# Reading a nanobody's interface with a MarR regulator, swap by swap

The starting design is a 126-residue nanobody set against a MarR-family DNA-binding transcriptional regulator from Cohaesibacter.

Target sequence: MPNERGEHEEKTIGFLLKQLNDGTKQMVDAKLQPFGLTMTQAQFLYFLRTRMGKTTTPKHFEEHFGIAHPTVVGVLKRLEQKELIAAMPDPEDGRRKIITLAPAEQQIHRQVQATRQTIEACLIDKMTPQEVADLKIMLERLLANIQD

Starting nanobody: QVQLQESGGGLVQAGGSLRLSCAASGNTSGILTMGWYRQAPGKERELVASILKGGSAQYADSVKGRFTISRDNAKNTVYLQMNSLKPEDTAVYYCAALDPGDVDDDDDDDDWKFYWGQGTQVTVSS

Modelled complex:
């Protein structure tokens, strides 16, 4: 027999999920790099867009993403330096900051959406619509197993 | 430390125009956002307009088309051109500036630094 070690263990579902996550992250980062964005920065912009019409503070990002305040503030400051967001004092509570999307983000949003669509098309290439639907169901079952 | 000096307020007839100025002095190199707030008697303070260092501006719906915010980065000064003024525009107008501070990952500062002007009265009479 060949001197292969860990061959079956390397093909576990957990191993494949890690490789997929790492691979898609690299693809997203590479496609967003010309716009000066990381995946995390794009996720923050998307979250802000889902909250249009609502007051959004750094704490909302902490709670939504499950990350510490200094990390959130660092990401927001980098986005502000790129003029994709604005931070302004809350007119009702001057100690609080309100985070809003800047007008320039509209073009970045279109590029982020195009990137997401390209990545999805790459992932499901040569799969039938039924295979895609079945895969989503199986992935949701895995998620339910680890959240309960 | 940053100090904000406002000017240009006053009394004007309805339909008239005023131009507010706000000059920032001190350690101004980190200021990215400048803007104008206003507070009418008995009302909550509201954001009127803001402008990023690169010139992108935002406006409250009540002033769109009548007010224009601009900035001169070399002078660290923001302007609010107010045209077609209405009695409802009567308020104290406050300049504000926001400095995001150090962007290093190990920075112990929690939040952005805010600076406020003392306010300038704008009164629009009919």
């Amino acid at each position: 027999m060949p001197n292969e070690r860990g061959e079956h263990e390397e093909k576990t579902i957990g191993f494949l999920l890690k490789q997929l996550n790492d691979g898609t992250k690299q693809m997203v980062d590479a496609k967003l790099q010309p716009f000066g964005l990381t995946m995390t920065q794009a996720q923050f912009l998307y979250f802000l867009r889902t909250r249009m019409g609502k007051t959004t503070t750094p704490k909302h990002f902490e709670e939504h993403f499950g990350i510490a305040h200094p990390t959130v503030v660092g990401v927001l400051k980098r986005l502000e330096q790129k003029e994709l967001i604005a931070a302004m004092p809350d007119p009702e509570d001057g100690r609080r900051k309100i985070i809003t999307l800047a007008p320039a983000e509209q073009q970045i949003h279109r590029q982020v959406q195009a990137t997401r669509q390209t990545i999805e098309a790459c992932l499901i290439d040569k799969m039938t619509p039924q295979e895609v639907a079945d895969l989503k169901i199986m992935l949701e079952r895995l998620l339910a197993n680890i959240q309960d | 430390q940053v100090q904000l000096q406002e000017s240009g307020g006053g009394l004007v007839q309805a339909g008239g125009s005023l131009r507010l100025s706000c000059a920032a002095s001190g350690n101004t190199s980190g200021i990215l956002t400048m803007g104008w707030y206003r507070q009418a008697p008995g009302k909550e303070r509201e954001l009127v307009a803001s402008i990023l260092k690169g010139g992108s501006a935002q406006y409250a719906d009540s002033v769109k088309g009548r007010f224009t915010i601009s900035r001169d980065n070399a002078k660290n000064t923001v302007y609010l051109q107010m045209n077609s003024l209405k009695p409802e525009d009567t308020a104290v107008y406050y300049c504000a500036a926001l400095d995001p501070g150090d962007v290093d990952d190990d920075d112990d500062d929690d939040d952005w630094k805010f600076y406020w002007g003392q306010g300038t009265q704008v009164t629009v009479s009919s």

Residues are numbered sequentially along each chain, not by an antibody scheme. The nanobody straddles a target helix and the strands beside it. CDR3 meets the helix around K77, with W112 tucked against the target's V73, L76, K77, A87 and K97. CDR1 reaches the target's E80 and Q81, CDR2 meets E83 and A86, and the framework's Y37 rests on M88 and P91.

Each step makes one or two swaps in the incumbent, the best design so far. All structures and outcomes here are model predictions, untested by experiment.

## 1. D105W

Q: What happens when a tryptophan enters CDR3's run of aspartates?

A: D105W scores below the incumbent, still the starting design. The binder's D105 has no stable contact with the target, and the variant cannot be placed with confidence. No lost contact explains the drop, though an exposed position may simply suit a small, charged side chain better than a large aromatic one.

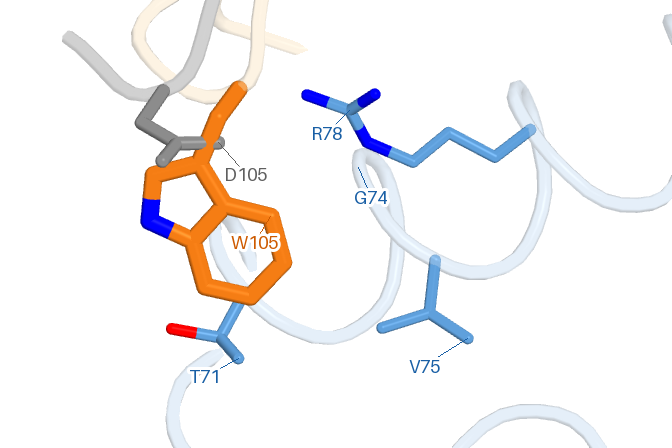
D105W near the target's T71, G74, V75 and R78, with the old side chain gray, the new one orange and target residues blue. These views use one predicted model apiece and draw its polar contacts as dashes; the description keeps to bonds found in a majority of the models.

## 2. V103L

Q: How does leucine compare with valine at CDR3 position 103?

A: V103L scores about level with the incumbent and is not kept. The valine leans on the target's K77, whose long hydrocarbon stem offers a surface for nonpolar groups. The variant has no reliable pose, so whether leucine does the same is unclear.

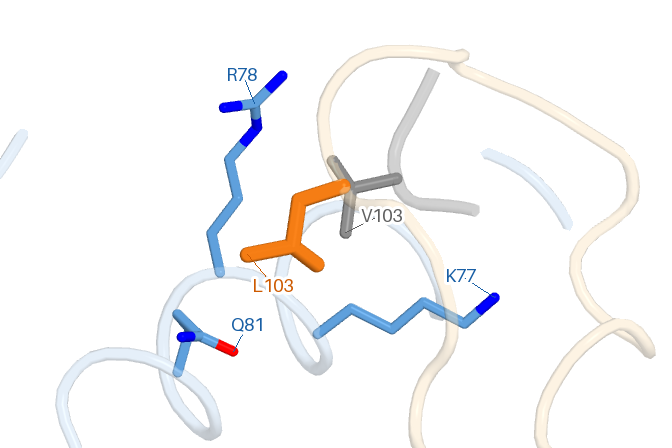
V103L with the target's K77, R78 and Q81.

## 3. D110W

Q: What does tryptophan do farther along the acidic run?

A: With D110W, the design scores below the incumbent. The binder's D110 only grazes the target's V73. A bigger nonpolar side chain could in principle cover that valine, but no dependable pose emerges. The ring may be too bulky for this part of the loop.

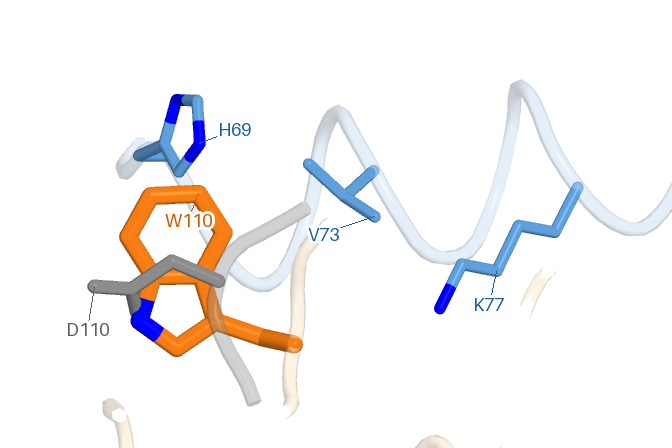
D110W with the target's H69, V73 and K77.

## 4. G101A

Q: How much does one methyl group matter at CDR3 position 101?

A: G101A scores below the incumbent. The glycine just brushes the target's K77, and the alanine variant's placement is uncertain. Glycine permits backbone angles that other residues resist, and its binder neighbors P100 and D102 both hydrogen-bond to K77 through their backbones. The methyl may disturb that arrangement.

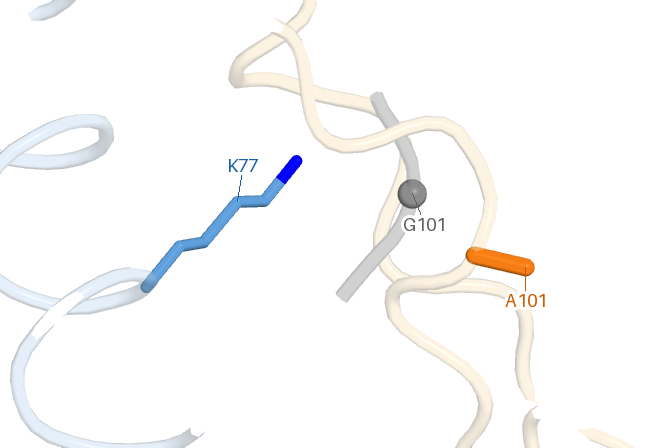
G101A beside the target's K77.

## 5. V103I + D110S

Q: What comes of pairing isoleucine at 103 with serine at 110, both in CDR3?

A: V103I + D110S roughly ties the incumbent, which stays. Isoleucine extends the valine's contact with the target's K77 to R78 and Q81, while serine gives up the aspartate's faint touch on V73. Both swaps may be neutral, or they may cancel; the pair cannot tell us which.

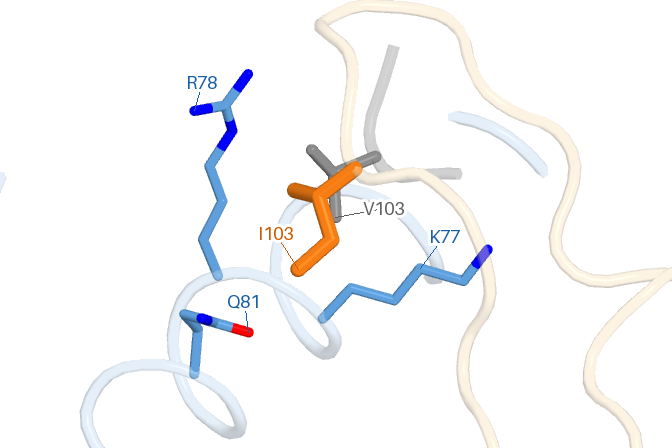
V103I, one swap of the pair, with the target's K77, R78 and Q81.

## 6. L52R

Q: How does arginine fare in CDR2, next to a target glutamate?

A: L52R scores below the incumbent. The binder's leucine sits against the target's E83 and A86. Arginine could in theory pair with E83, but the variant yields no trustworthy pose. A plausible reading is that compact nonpolar packing on A86 is worth more here than an opposite charge.

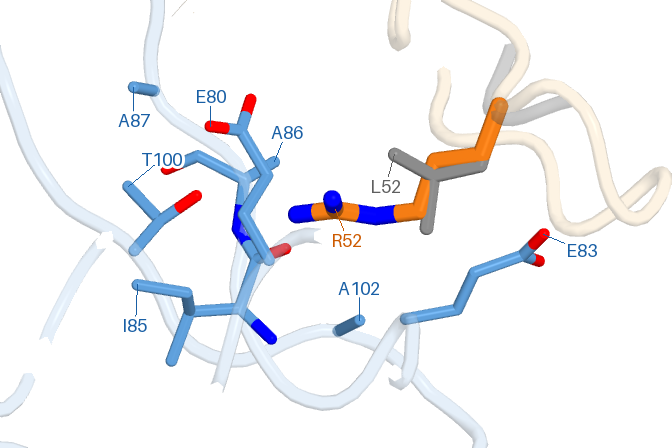
L52R laid onto the earlier design's pose, with target residues including E80, E83, A86 and T100.

## 7. G101N + D111N

Q: What do asparagines at CDR3 positions 101 and 111 do?

A: Together, G101N + D111N score below the incumbent. The swaps replace the glycine near the target's K77 and neutralize an aspartate that packs against the target's K97 and forms a salt bridge with it. The new pose is unresolved. Losing glycine was costly in step 4, so the lost charge cannot be singled out.

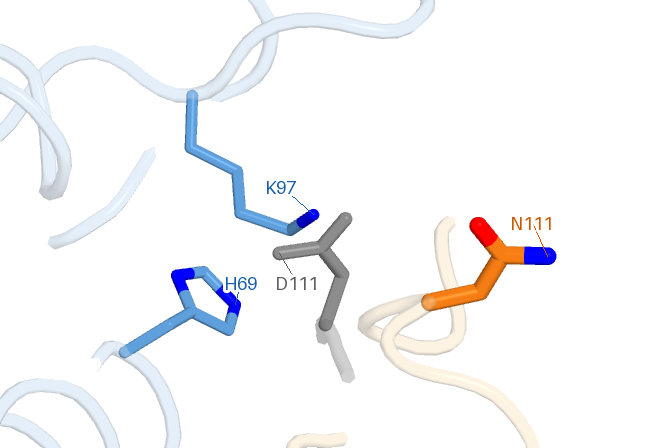
D111N from the paired variant, laid onto the earlier design's pose, with the target's H69 and K97.

## 8. L32Q

Q: What changes when CDR1 trades a leucine for glutamine?

A: L32Q scores above the incumbent and takes its place. Leucine lies against the target's E80 and Q81, whereas glutamine keeps only E80. Elsewhere, the binder's W112 gains packing against E80, and its T33 loses a hydrogen bond to that residue. These mixed changes do not clearly explain the gain, but a polar amide plausibly suits this polar stretch of helix better than leucine.

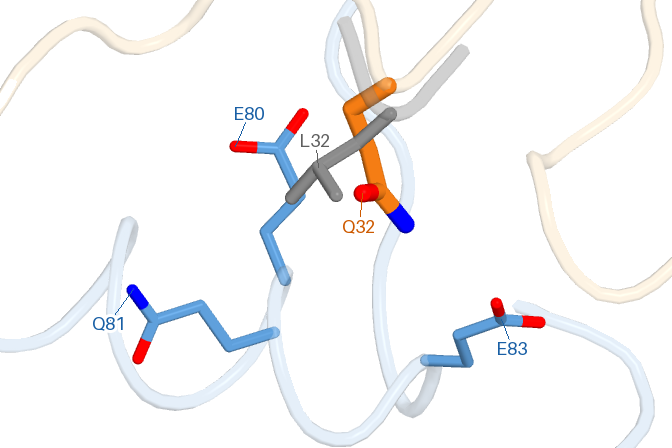
L32Q with the target's E80, Q81 and E83.

## 9. D108Y

Q: What does tyrosine bring to the middle of CDR3's acidic run?

A: D108Y scores much the same as the incumbent, which now carries L32Q, and is set aside. The aspartate has no lasting target contact. Tyrosine reaches the target's P70, and the binder's V103 picks up R78. Aromatic rings often pack well on proline, yet the extra contact brings no clear benefit.

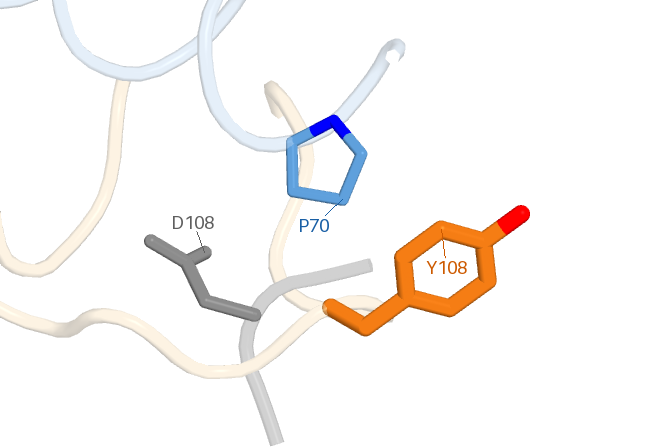
D108Y with the target's P70, the old binder laid onto the new pose.

## 10. Q58L

Q: How does a nonpolar side chain do at CDR2 position 58?

A: Q58L leaves the design about even with the incumbent and is not adopted. In the incumbent, glutamine hydrogen-bonds to the backbone of the target's L101. Leucine's side chain cannot do that and rests on P103 instead. The binder's V103 also gains the target's R78, while its L98 loses P89. The trades appear to balance.

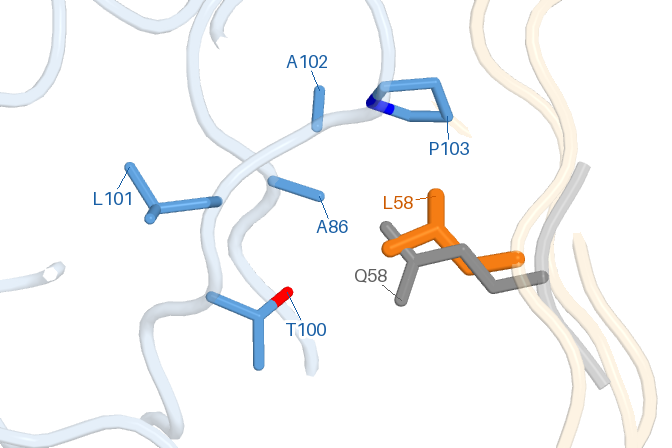
Q58L with the target's A86, T100, L101, A102 and P103.

## 11. D111Y

Q: What happens with tyrosine at CDR3 position 111?

A: D111Y scores far below the incumbent. The aspartate touches the target's V73 and forms a salt bridge with K97, and the tyrosine variant has no convincing pose. The swap removes a charge and adds bulk right beside the binder's W112. Either could be responsible, and both fit the drop seen with the asparagine pair only in part, since that variant also lacks G101.

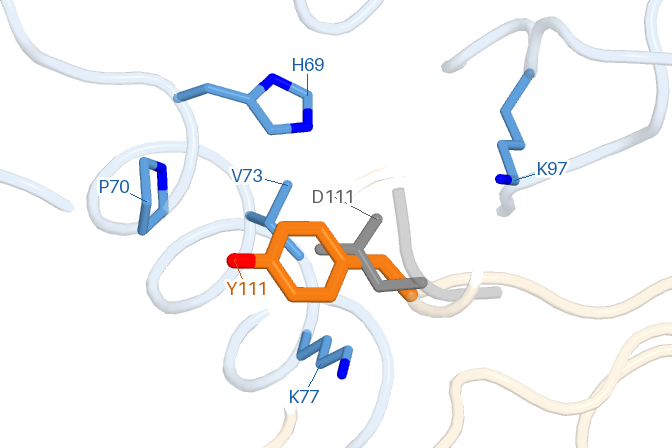
D111Y with the target's H69, P70, V73, K77 and K97.

## 12. F114D

Q: What follows when a CDR3 phenylalanine becomes aspartate?

A: F114D scores above the incumbent and is carried forward alongside L32Q. Phenylalanine spreads over the target's P89, G94, R95, R96 and K97, while aspartate retains only P89. The binder's L98 gains contact with K97, and D111 loses its salt bridge to it, so that bridge is evidently dispensable here.

A shrinking footprint does not explain the improvement. One inference is that a small acid suits the basic stretch from R95 to K97 better than a nonpolar ring, although D114 forms no salt bridge in this model.

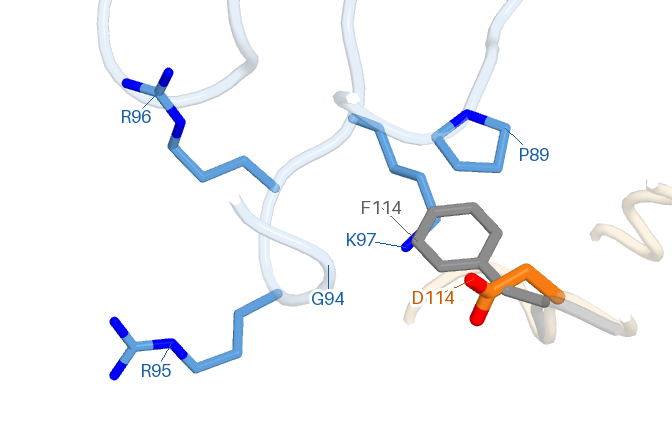
F114D with the target's P89, G94, R95, R96 and K97.

## 13. D109T

Q: How does threonine compare with aspartate at CDR3 position 109?

A: D109T scores on a par with the incumbent, so the aspartate stays. D109 touches the target's P70, and threonine contacts K77 instead. Neither the charge nor the particular partner seems decisive.

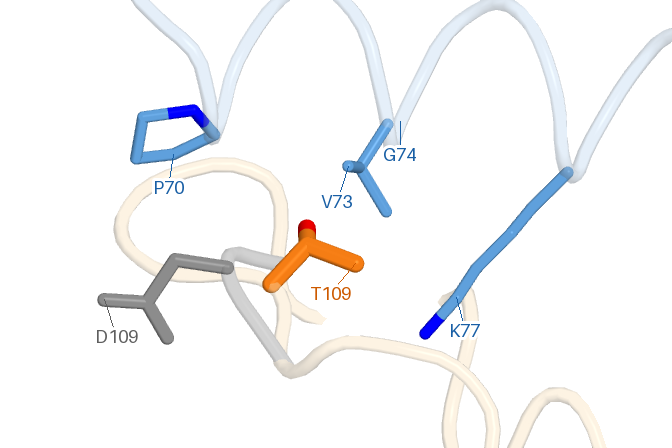
D109T with the target's P70, V73, G74 and K77.

## 14. D106E

Q: What does a longer acid do at CDR3 position 106?

A: D106E scores neither clearly above nor below the incumbent and is dropped. Aspartate only skims the target's P70, and glutamate finds no consistent partner. The framework's L47 also loses contact with the target's M88. Keeping the charge at such a peripheral position would be expected to change little.

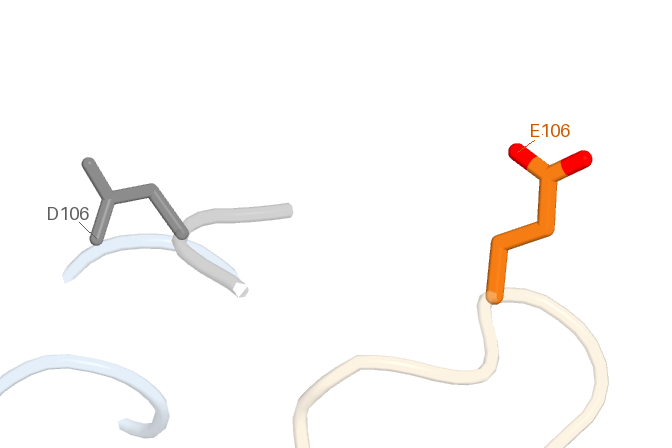
D106E, the old binder laid onto the new pose, with no target residue close enough to be drawn.

## 15. Q58N + L98A

Q: What happens when side chains shorten in both CDR2 and CDR3?

A: Q58N + L98A scores above the incumbent and replaces it. Q58 now hydrogen-bonds to the target's T100; asparagine keeps that bond and adds one to the backbone of L101. Alanine at 98 holds on to the target's M88, P89 and K97 but releases A87.

The binder's T33 gains packing on A86 and A87 and a hydrogen bond to A87's backbone, while W112 loses its packing on E80. Trimming the leucine may let T33 approach the strand, but neither swap is tested alone, so the credit is shared.

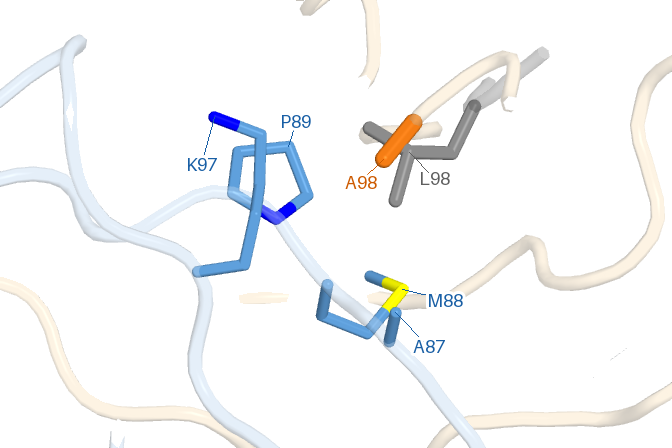
L98A, one swap of the pair, with the target's A87, M88, P89 and K97.

## The resulting design

The overall best carries L32Q + Q58N + L98A + F114D. It scores far above the start, and its interface is predicted with moderate confidence.

Final nanobody: QVQLQESGGGLVQAGGSLRLSCAASGNTSGIQTMGWYRQAPGKERELVASILKGGSANYADSVKGRFTISRDNAKNTVYLQMNSLKPEDTAVYYCAAADPGDVDDDDDDDDWKDYWGQGTQVTVSS

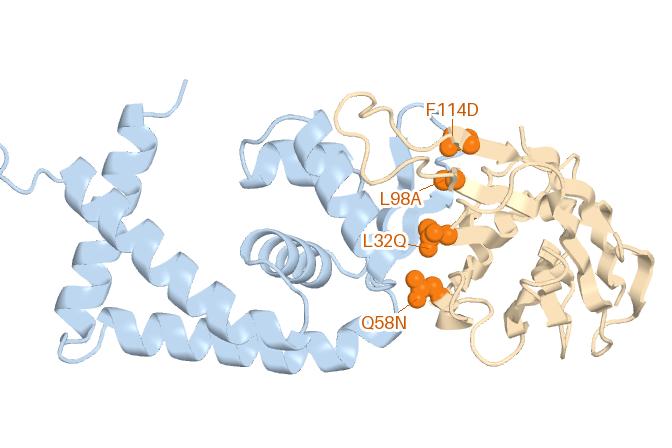
The whole final complex, with the target pale blue, the binder pale orange and side chains that differ from the start as orange spheres.

## What this target wants from a binder

The predictions favor nonpolar packing on the target's A86 to P91, supplied by the binder's Y37, L47, L52, A98 and W116, with T33 and Y37 hydrogen-bonding to the strand's backbone. On the helix, the binder's W112 covers V73, L76 and K77 and, like T33, hydrogen-bonds to E80 in the final model. These contacts carry the modelled interface, though most of the positions are never varied.

Around that core, the favored side chains are polar or small. They include glutamine at binder position 32 beside the target's E80, and asparagine at 58, facing T100 and L101, together with alanine at 98. Aspartate is favored at 114, where it ultimately forms a salt bridge with the target's K97. The predictions also favor keeping the binder's G101 and D111, which ends up hydrogen-bonded to the target's H69.

They argue against arginine at binder position 52, tryptophan at 105 or 110, and especially tyrosine at 111. Extra peripheral contacts from 103 or 108 bring no evident gain, so matching the local chemistry appears to count for more than touching more of the target.